The starting design is an 80-residue helical minibinder that lays its first two helices against an IclR family transcriptional regulator from Pseudomonadota. Every structure and binding outcome here is a computer prediction, not a measurement.

The target sequence: PVAEILKNEIYKSIFLCAPVGNKVVVVSKVEFSLGNSLNIHIGQTMPLHCSASGKAILSMHSVEFQRSYRDGEVKSNPNIKEDLVNIDEELERAKRLGYAVTHGENDNQVSCIAAAVLNLRNEPVAAISAAINGEYLSPESARHYAKNLVQAARQLSARIV

The starting design: MSRRRKLRIFWRLIAIRFEFGEDINDEELENIKEFLRKFGIADEEQLERMEEYIREAKGKGEKEKLEILRRAIEEEERRE

The binder's first helix sets Ile9, Phe10, Leu13 and Ile16 on a largely nonpolar surface formed by the target's strands and their neighbours. Near that helix's end, binder Glu19 and Phe20 meet the target's N-terminal helix. The second helix lies alongside, covering target Val20, Val25 and Ile42. This is our first working design.

In the binder, Phe20 rests on target Ala3, Leu6, Val30 and Phe32, and Phe39 on target Val20 and Thr45. If we change phenylalanine 20 to glutamine and phenylalanine 39 to tyrosine, does binding suffer? Yes, predicted binding suffers greatly. Tyr39 keeps target Val20, but Gln20 only grazes the surface. A polar amide is probably a poor substitute for a ring among these nonpolar groups, though the tyrosine may contribute.

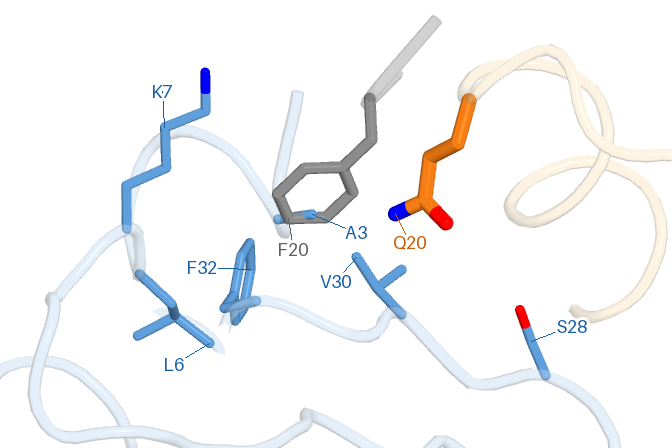
Phenylalanine 20 to glutamine near target Ala3, Leu6, Val30 and Phe32, with the old side chain gray, the new one orange and target residues blue. In every panel, a dashed line is a polar contact in that particular model; the text counts only contacts that most of the models share.

Binder Arg12 brushes target Leu156 and Arg159, while Leu13 sits on target Leu16, Val27 and Ala126. True or false: changing arginine 12 to glutamine and leucine 13 to lysine leaves binding about equal? False; predicted binding is far weaker, with no reliable placement of the binder. Burying lysine's charge among nonpolar side chains is a likely cost.

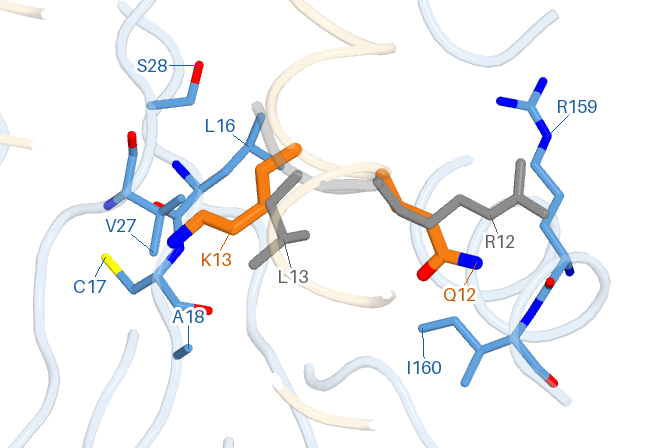
Leucine 13 to lysine and arginine 12 to glutamine, overlaid on the earlier pose near target Leu16, Val27 and Arg159.

Binder Ile16 touches target Val2 and Leu16. After isoleucine 16 to alanine, with the lightly engaged arginine 12 to glutamine, how well does the variant bind? Much less well, by prediction, and its position is uncertain. Alanine may be too short to reach those nonpolar partners, although losing the arginine could also matter.

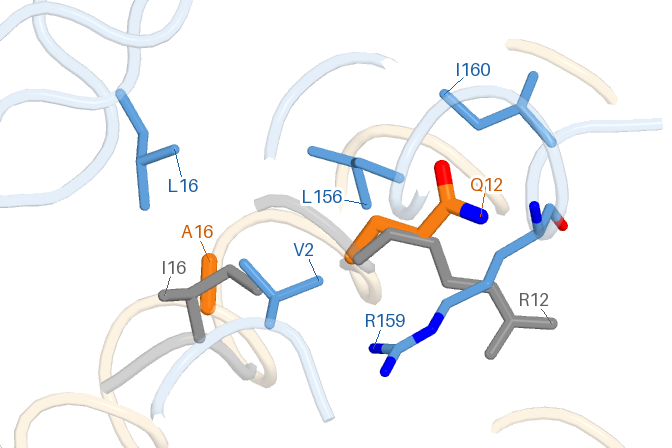
Arginine 12 to glutamine and isoleucine 16 to alanine, overlaid on the earlier pose near target Val2, Leu16 and Arg159.

Binder Ile9 leans on target Val125 and Ile160, and Ile32 on target Ile42. Would isoleucine 9 to methionine and isoleucine 32 to tyrosine, plus leucine 13 to tryptophan and phenylalanine 39 to tyrosine over the strands, give a firmer hold? No, the modelled hold is far looser. No dependable pose emerges, perhaps because the bulkier side chains keep the helices from seating.

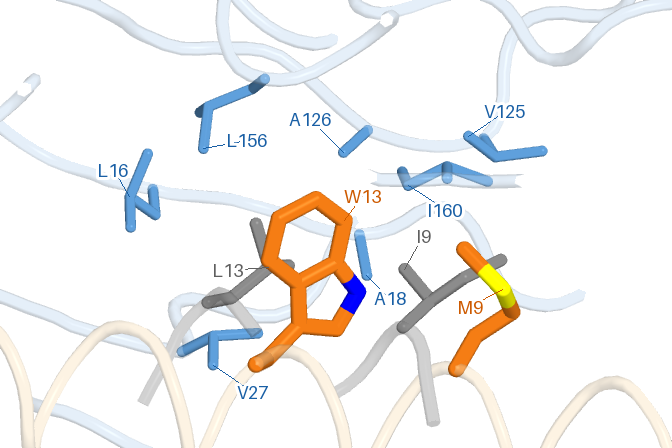
Leucine 13 to tryptophan and isoleucine 9 to methionine near target Leu16, Val27, Val125 and Ile160.

Binder Arg17 hydrogen-bonds to the backbone of target Lys29, binder Glu28 and Ile32 touch target Ile42, and binder Glu62 has no steady partner. If we change arginine 17 to histidine, glutamate 28 to aspartate, isoleucine 32 to leucine and glutamate 62 to lysine, does binding suffer? No, predicted binding improves, and this becomes the working design. His17 lies against target Ser28 and hydrogen-bonds to it, while Asp28 keeps Ile42 and Leu32 only skims it. Histidine's compact polar ring may suit the serine, but the four mutations share the credit.

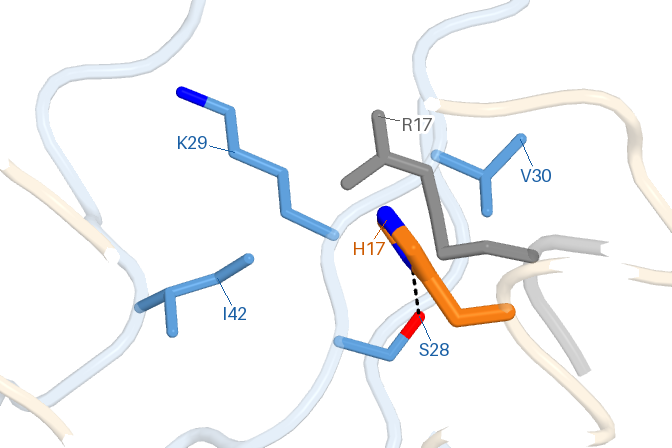
Arginine 17 to histidine near target Ser28, Lys29 and Val30.

Binder Phe10 now covers target Ala18, Val20, Val25 and Val27, and Ile16 reaches target Val2, Leu16 and Leu156. On the second helix, Asn31 grazes target Ile42, and Phe35 meets target Val20, Val25 and Thr45. True or false: phenylalanine 10 to leucine, isoleucine 16 to leucine, asparagine 31 to lysine and phenylalanine 35 to serine leave binding about equal? False; the variant is predicted to bind worse. The binder shifts, Leu16 of the binder moves toward target Ala126 and Ile160, and Ser35 hydrogen-bonds to the backbone of target Gly43. Leu10 finds no lasting contact, suggesting that the ring there helps anchor the helix.

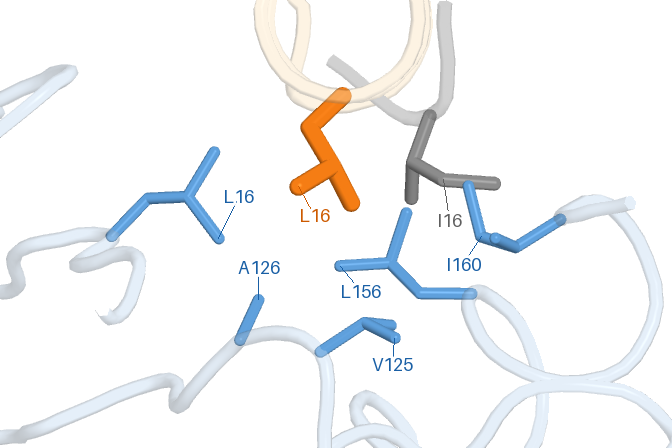
Isoleucine 16 to leucine near target Ala126, Leu156 and Ile160, with the old binder overlaid on the new pose.

Binder Glu19 hydrogen-bonds to the backbone of target Val2 and Ala3 and forms a salt bridge with target Arg159. After glutamate 19 to proline, with isoleucine 9 to valine beside target Val125, how well does the variant bind? Far less well, the prediction says, and it has no trustworthy pose. Proline cannot replace the carboxylate's bonds and tends to disrupt helices, either of which could explain this.

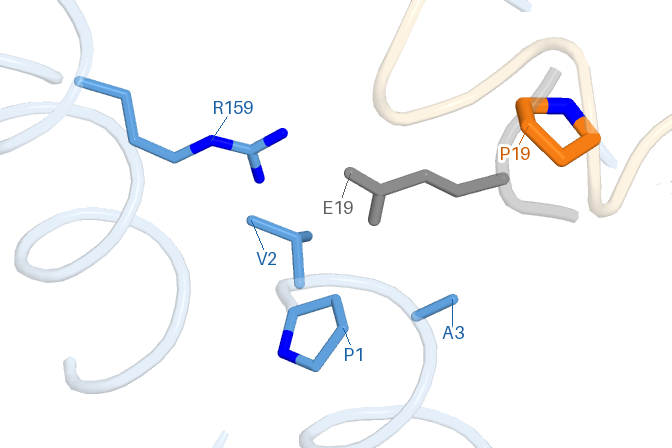
Glutamate 19 to proline, overlaid on the earlier pose near target Val2, Ala3 and Arg159.

Binder Phe10 and Phe35 both touch target Val20 and Val25. Would phenylalanine 10 to methionine and phenylalanine 35 to tryptophan tighten the grip? No, the computed grip is much weaker. Met10 retains only target Val27, and Trp35 keeps Val20 and Thr45 but loses Val25. A flexible chain probably covers the strands less fully than a flat ring, and tryptophan may fit awkwardly.

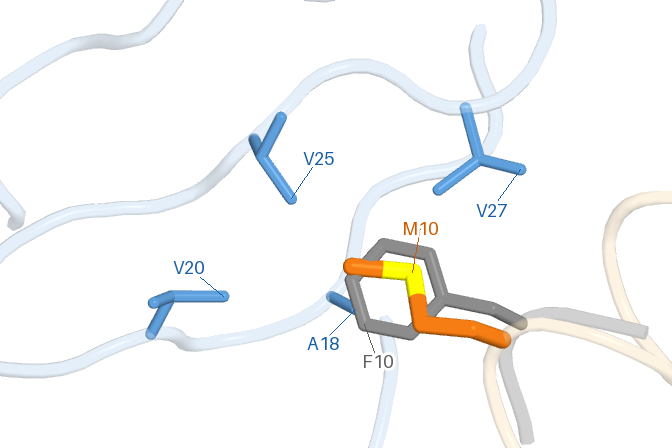
Phenylalanine 10 to methionine near target Ala18, Val20, Val25 and Val27.

Binder Glu22, in a loop, touches target Val30, Phe39 touches target Val20, and binder Leu13 and Glu19 keep their original partners. If we change leucine 13 to isoleucine, glutamate 19 to aspartate, glutamate 22 to leucine and phenylalanine 39 to leucine, does binding suffer? Yes, predicted binding falls sharply, leaving the pose unresolved. Even conservative mutations may spoil a fit, since isoleucine branches closer to the backbone and aspartate has less reach.

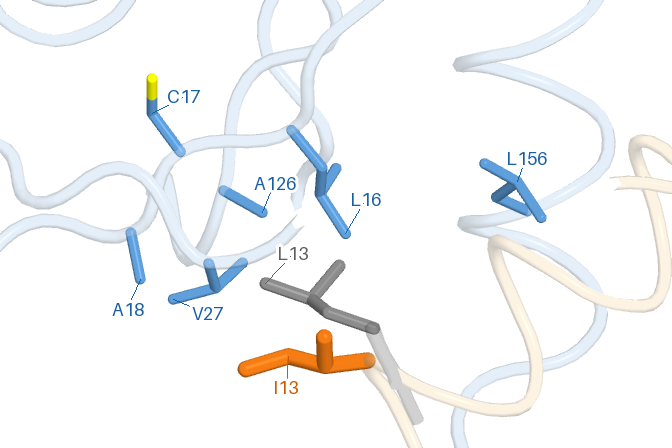
Leucine 13 to isoleucine near target Leu16, Val27 and Ala126.

The binder's Met1 meets target Val125, Arg12 meets target Ile160, Ile14 grazes target Val27, and Phe20 nestles by target Phe32. True or false: methionine 1 to histidine, arginine 12 to alanine, isoleucine 14 to lysine and phenylalanine 20 to tryptophan leave binding about equal? False; modelled binding is far worse. Without a credible pose, contacts cannot tell us why, though an oversized ring is one possibility.

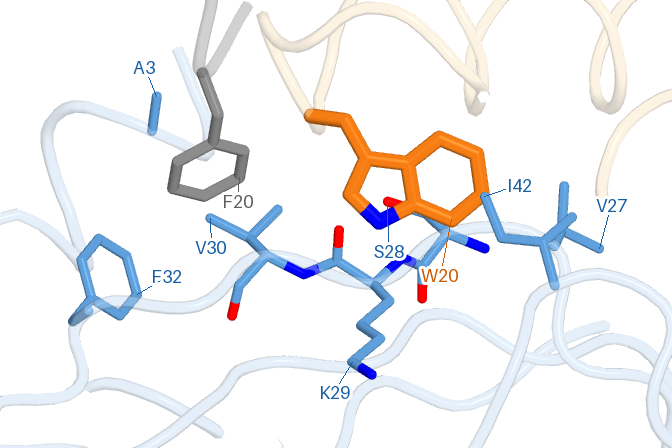
Phenylalanine 20 to tryptophan, overlaid on the earlier pose near target Ala3, Val30 and Phe32.

Binder Leu13 and Phe20 occupy the nonpolar patches around target Val27 and Val30, respectively. After leucine 13 to phenylalanine and phenylalanine 20 to valine, how well does the variant bind? It is expected to bind much less well and cannot be placed reliably. Both positions stay hydrophobic, so shape is the likely problem, with too much bulk at one or too little at the other.

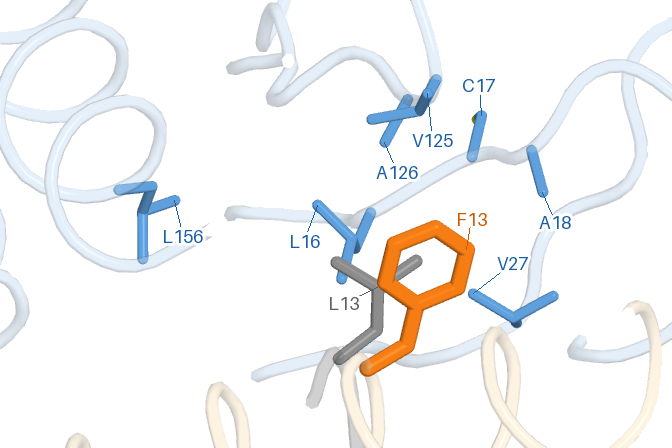
Leucine 13 to phenylalanine near target Leu16, Ala18, Val27 and Ala126.

Binder Leu13 lies on the strands, His17 bonds to target Ser28, Glu19 pairs with target Arg159, and the binder's loop residue Ile24 has no regular contact. Would leucine 13 to isoleucine, histidine 17 to methionine, glutamate 19 to serine and isoleucine 24 to glutamine hold the target more firmly? No, far less firmly in the prediction. The binder moves, with Ile13 and Met17 on target Val27, Ser19 just reaching target Leu156, and Gln24 brushing Ser28. Losing the polar bonds may let the helix slide.

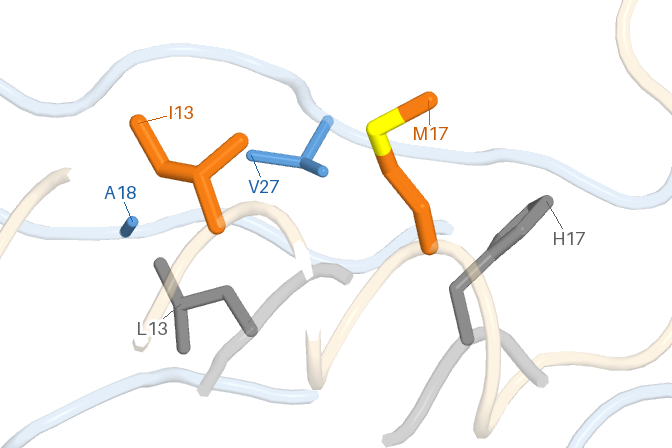
Leucine 13 to isoleucine and histidine 17 to methionine near target Ala18 and Val27, with the old binder overlaid on the new pose.

Binder Asn31 skims target Ile42 and Gly43, while Phe35 covers target Val20, Val25 and Thr45. If we change asparagine 31 to glycine and phenylalanine 35 to alanine, does binding suffer? No, computed binding improves, and both mutations join the working design. Ala35 keeps Val25, Gly31 grazes Gly43, and binder Ile24 and Leu32 settle onto Ile42, although binder Glu19 loses its backbone hydrogen bonds. Smaller side chains may let the second helix seat more comfortably.

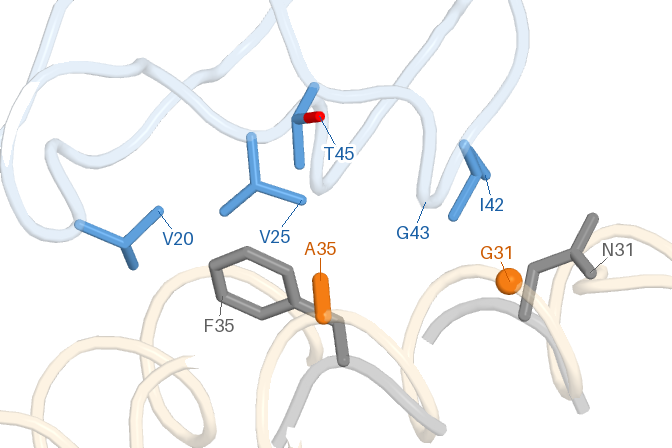
Phenylalanine 35 to alanine and asparagine 31 to glycine near target Val25, Ile42 and Gly43.

Binder Met1 touches target Val125, binder Leu13 and Ile16 share target Leu16, and Ala35 touches target Val25. True or false: methionine 1 to phenylalanine, leucine 13 to phenylalanine, isoleucine 16 to glutamate and alanine 35 to threonine leave binding about equal? False; predicted binding is much poorer, with no clear arrangement of the pair. Crowding at position 13 and a charge on nonpolar ground at 16 are plausible causes.

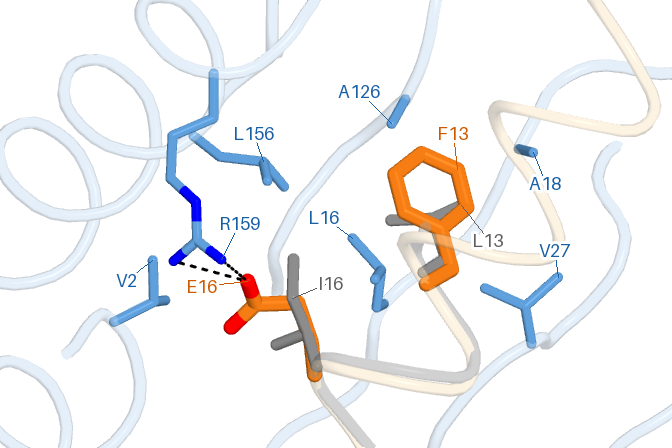
Leucine 13 to phenylalanine and isoleucine 16 to glutamate near target Leu16, Val27 and Leu156.

Binder Phe10 spans the strands, Arg12 now hydrogen-bonds to the backbone of target Arg159, Phe20 touches target Ala3 and Val30, and Phe39 meets target Val20, Gly21 and Lys23. After phenylalanine 10 to arginine, arginine 12 to isoleucine, phenylalanine 20 to tyrosine and phenylalanine 39 to tyrosine, how well does the variant bind? Far less well, as modelled, and its pose is in doubt. Arginine's charge among the target's valines is a likely burden, though the other mutations may add to it.

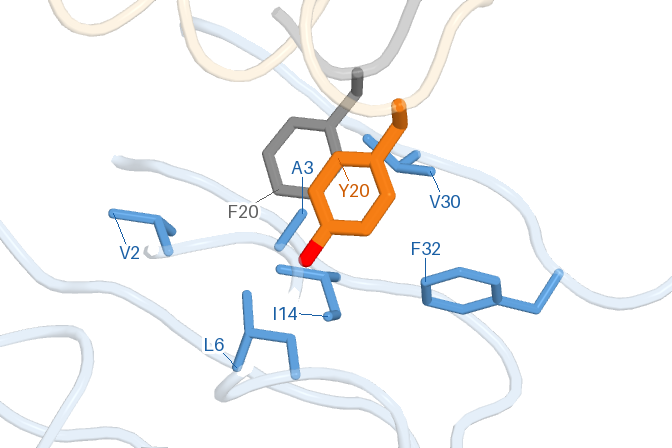
Phenylalanine 20 to tyrosine near target Ala3, Leu6, Val30 and Phe32.

Binder Asp28 and Leu32 both lean on target Ile42. Would aspartate 28 to glutamine and leucine 32 to isoleucine give a firmer hold? No, the predicted hold is about the same, and the working design stays. Both new residues keep Ile42 and Ile32 adds target Val27, while binder Ile24 lets go of Ile42. This edge seems tolerant of modest changes in charge and shape.

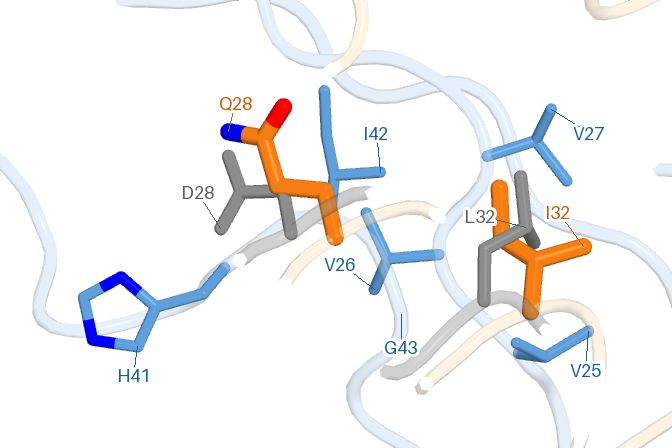
Leucine 32 to isoleucine and aspartate 28 to glutamine near target Val27 and Ile42.

Binder Ile16 now touches target Leu16, Leu156 and Arg159, whereas binder Trp11, Glu52 and Arg55 have no consistent target partners. If we change tryptophan 11 to tyrosine, isoleucine 16 to valine, glutamate 52 to lysine and arginine 55 to lysine, does binding suffer? No, predicted binding improves, and all four are kept. Val16 contacts target Val2, Leu16 and Leu156, and the other three still make no steady contact. Binder Glu19 regains its backbone hydrogen bonds, though binder Ile24 and Leu32 leave target Ile42, and binder Lys62 nears the like charge of target Lys7. Valine may let the first helix settle better, but no variant isolates its effect.

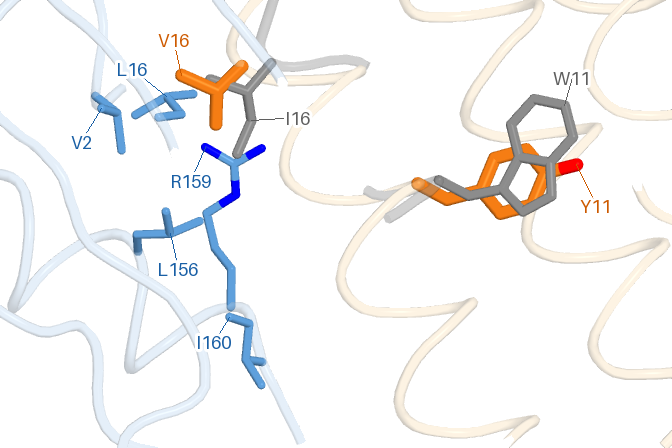
Isoleucine 16 to valine and tryptophan 11 to tyrosine, shown with target Val2, Leu16 and Leu156.

This last variant is the best overall, with a confidently modelled interface and far better predicted binding than the start.

Its sequence: MSRRRKLRIFYRLIAVHFEFGEDINDEDLEGLKEALRKFGIADEEQLERMEKYIKEAKGKGKKEKLEILRRAIEEEERRE

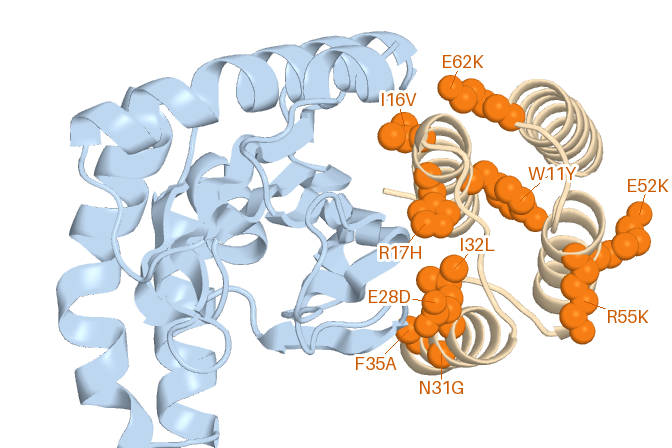
The whole final complex, with the target pale blue, the binder pale orange and side chains that differ from the start as orange spheres.

What, then, does this target want? The predictions favor a closely fitted nonpolar face on the binder's first helix: Ile9 by target Val125 and Ile160, a phenylalanine at 10 across the strands, leucine at 13, a compact branched residue such as valine at 16, and phenylalanine at 20 by target Leu6 and Phe32. They favor polar partners alongside, with binder His17 at target Ser28 and binder Glu19 linking the target's N-terminal backbone to its Arg159. The second helix appears more forgiving, accepting small residues at 31 and 35 and alternatives at 28 and 32, while its Phe39 stays on target Val20.

The predictions disfavor charge at binder positions 10, 13 or 16, aromatic bulk or altered branching at 13, and replacement of Phe10, Glu19, Phe20 or Phe39. Because every variant combines mutations, each of these preferences remains an inference.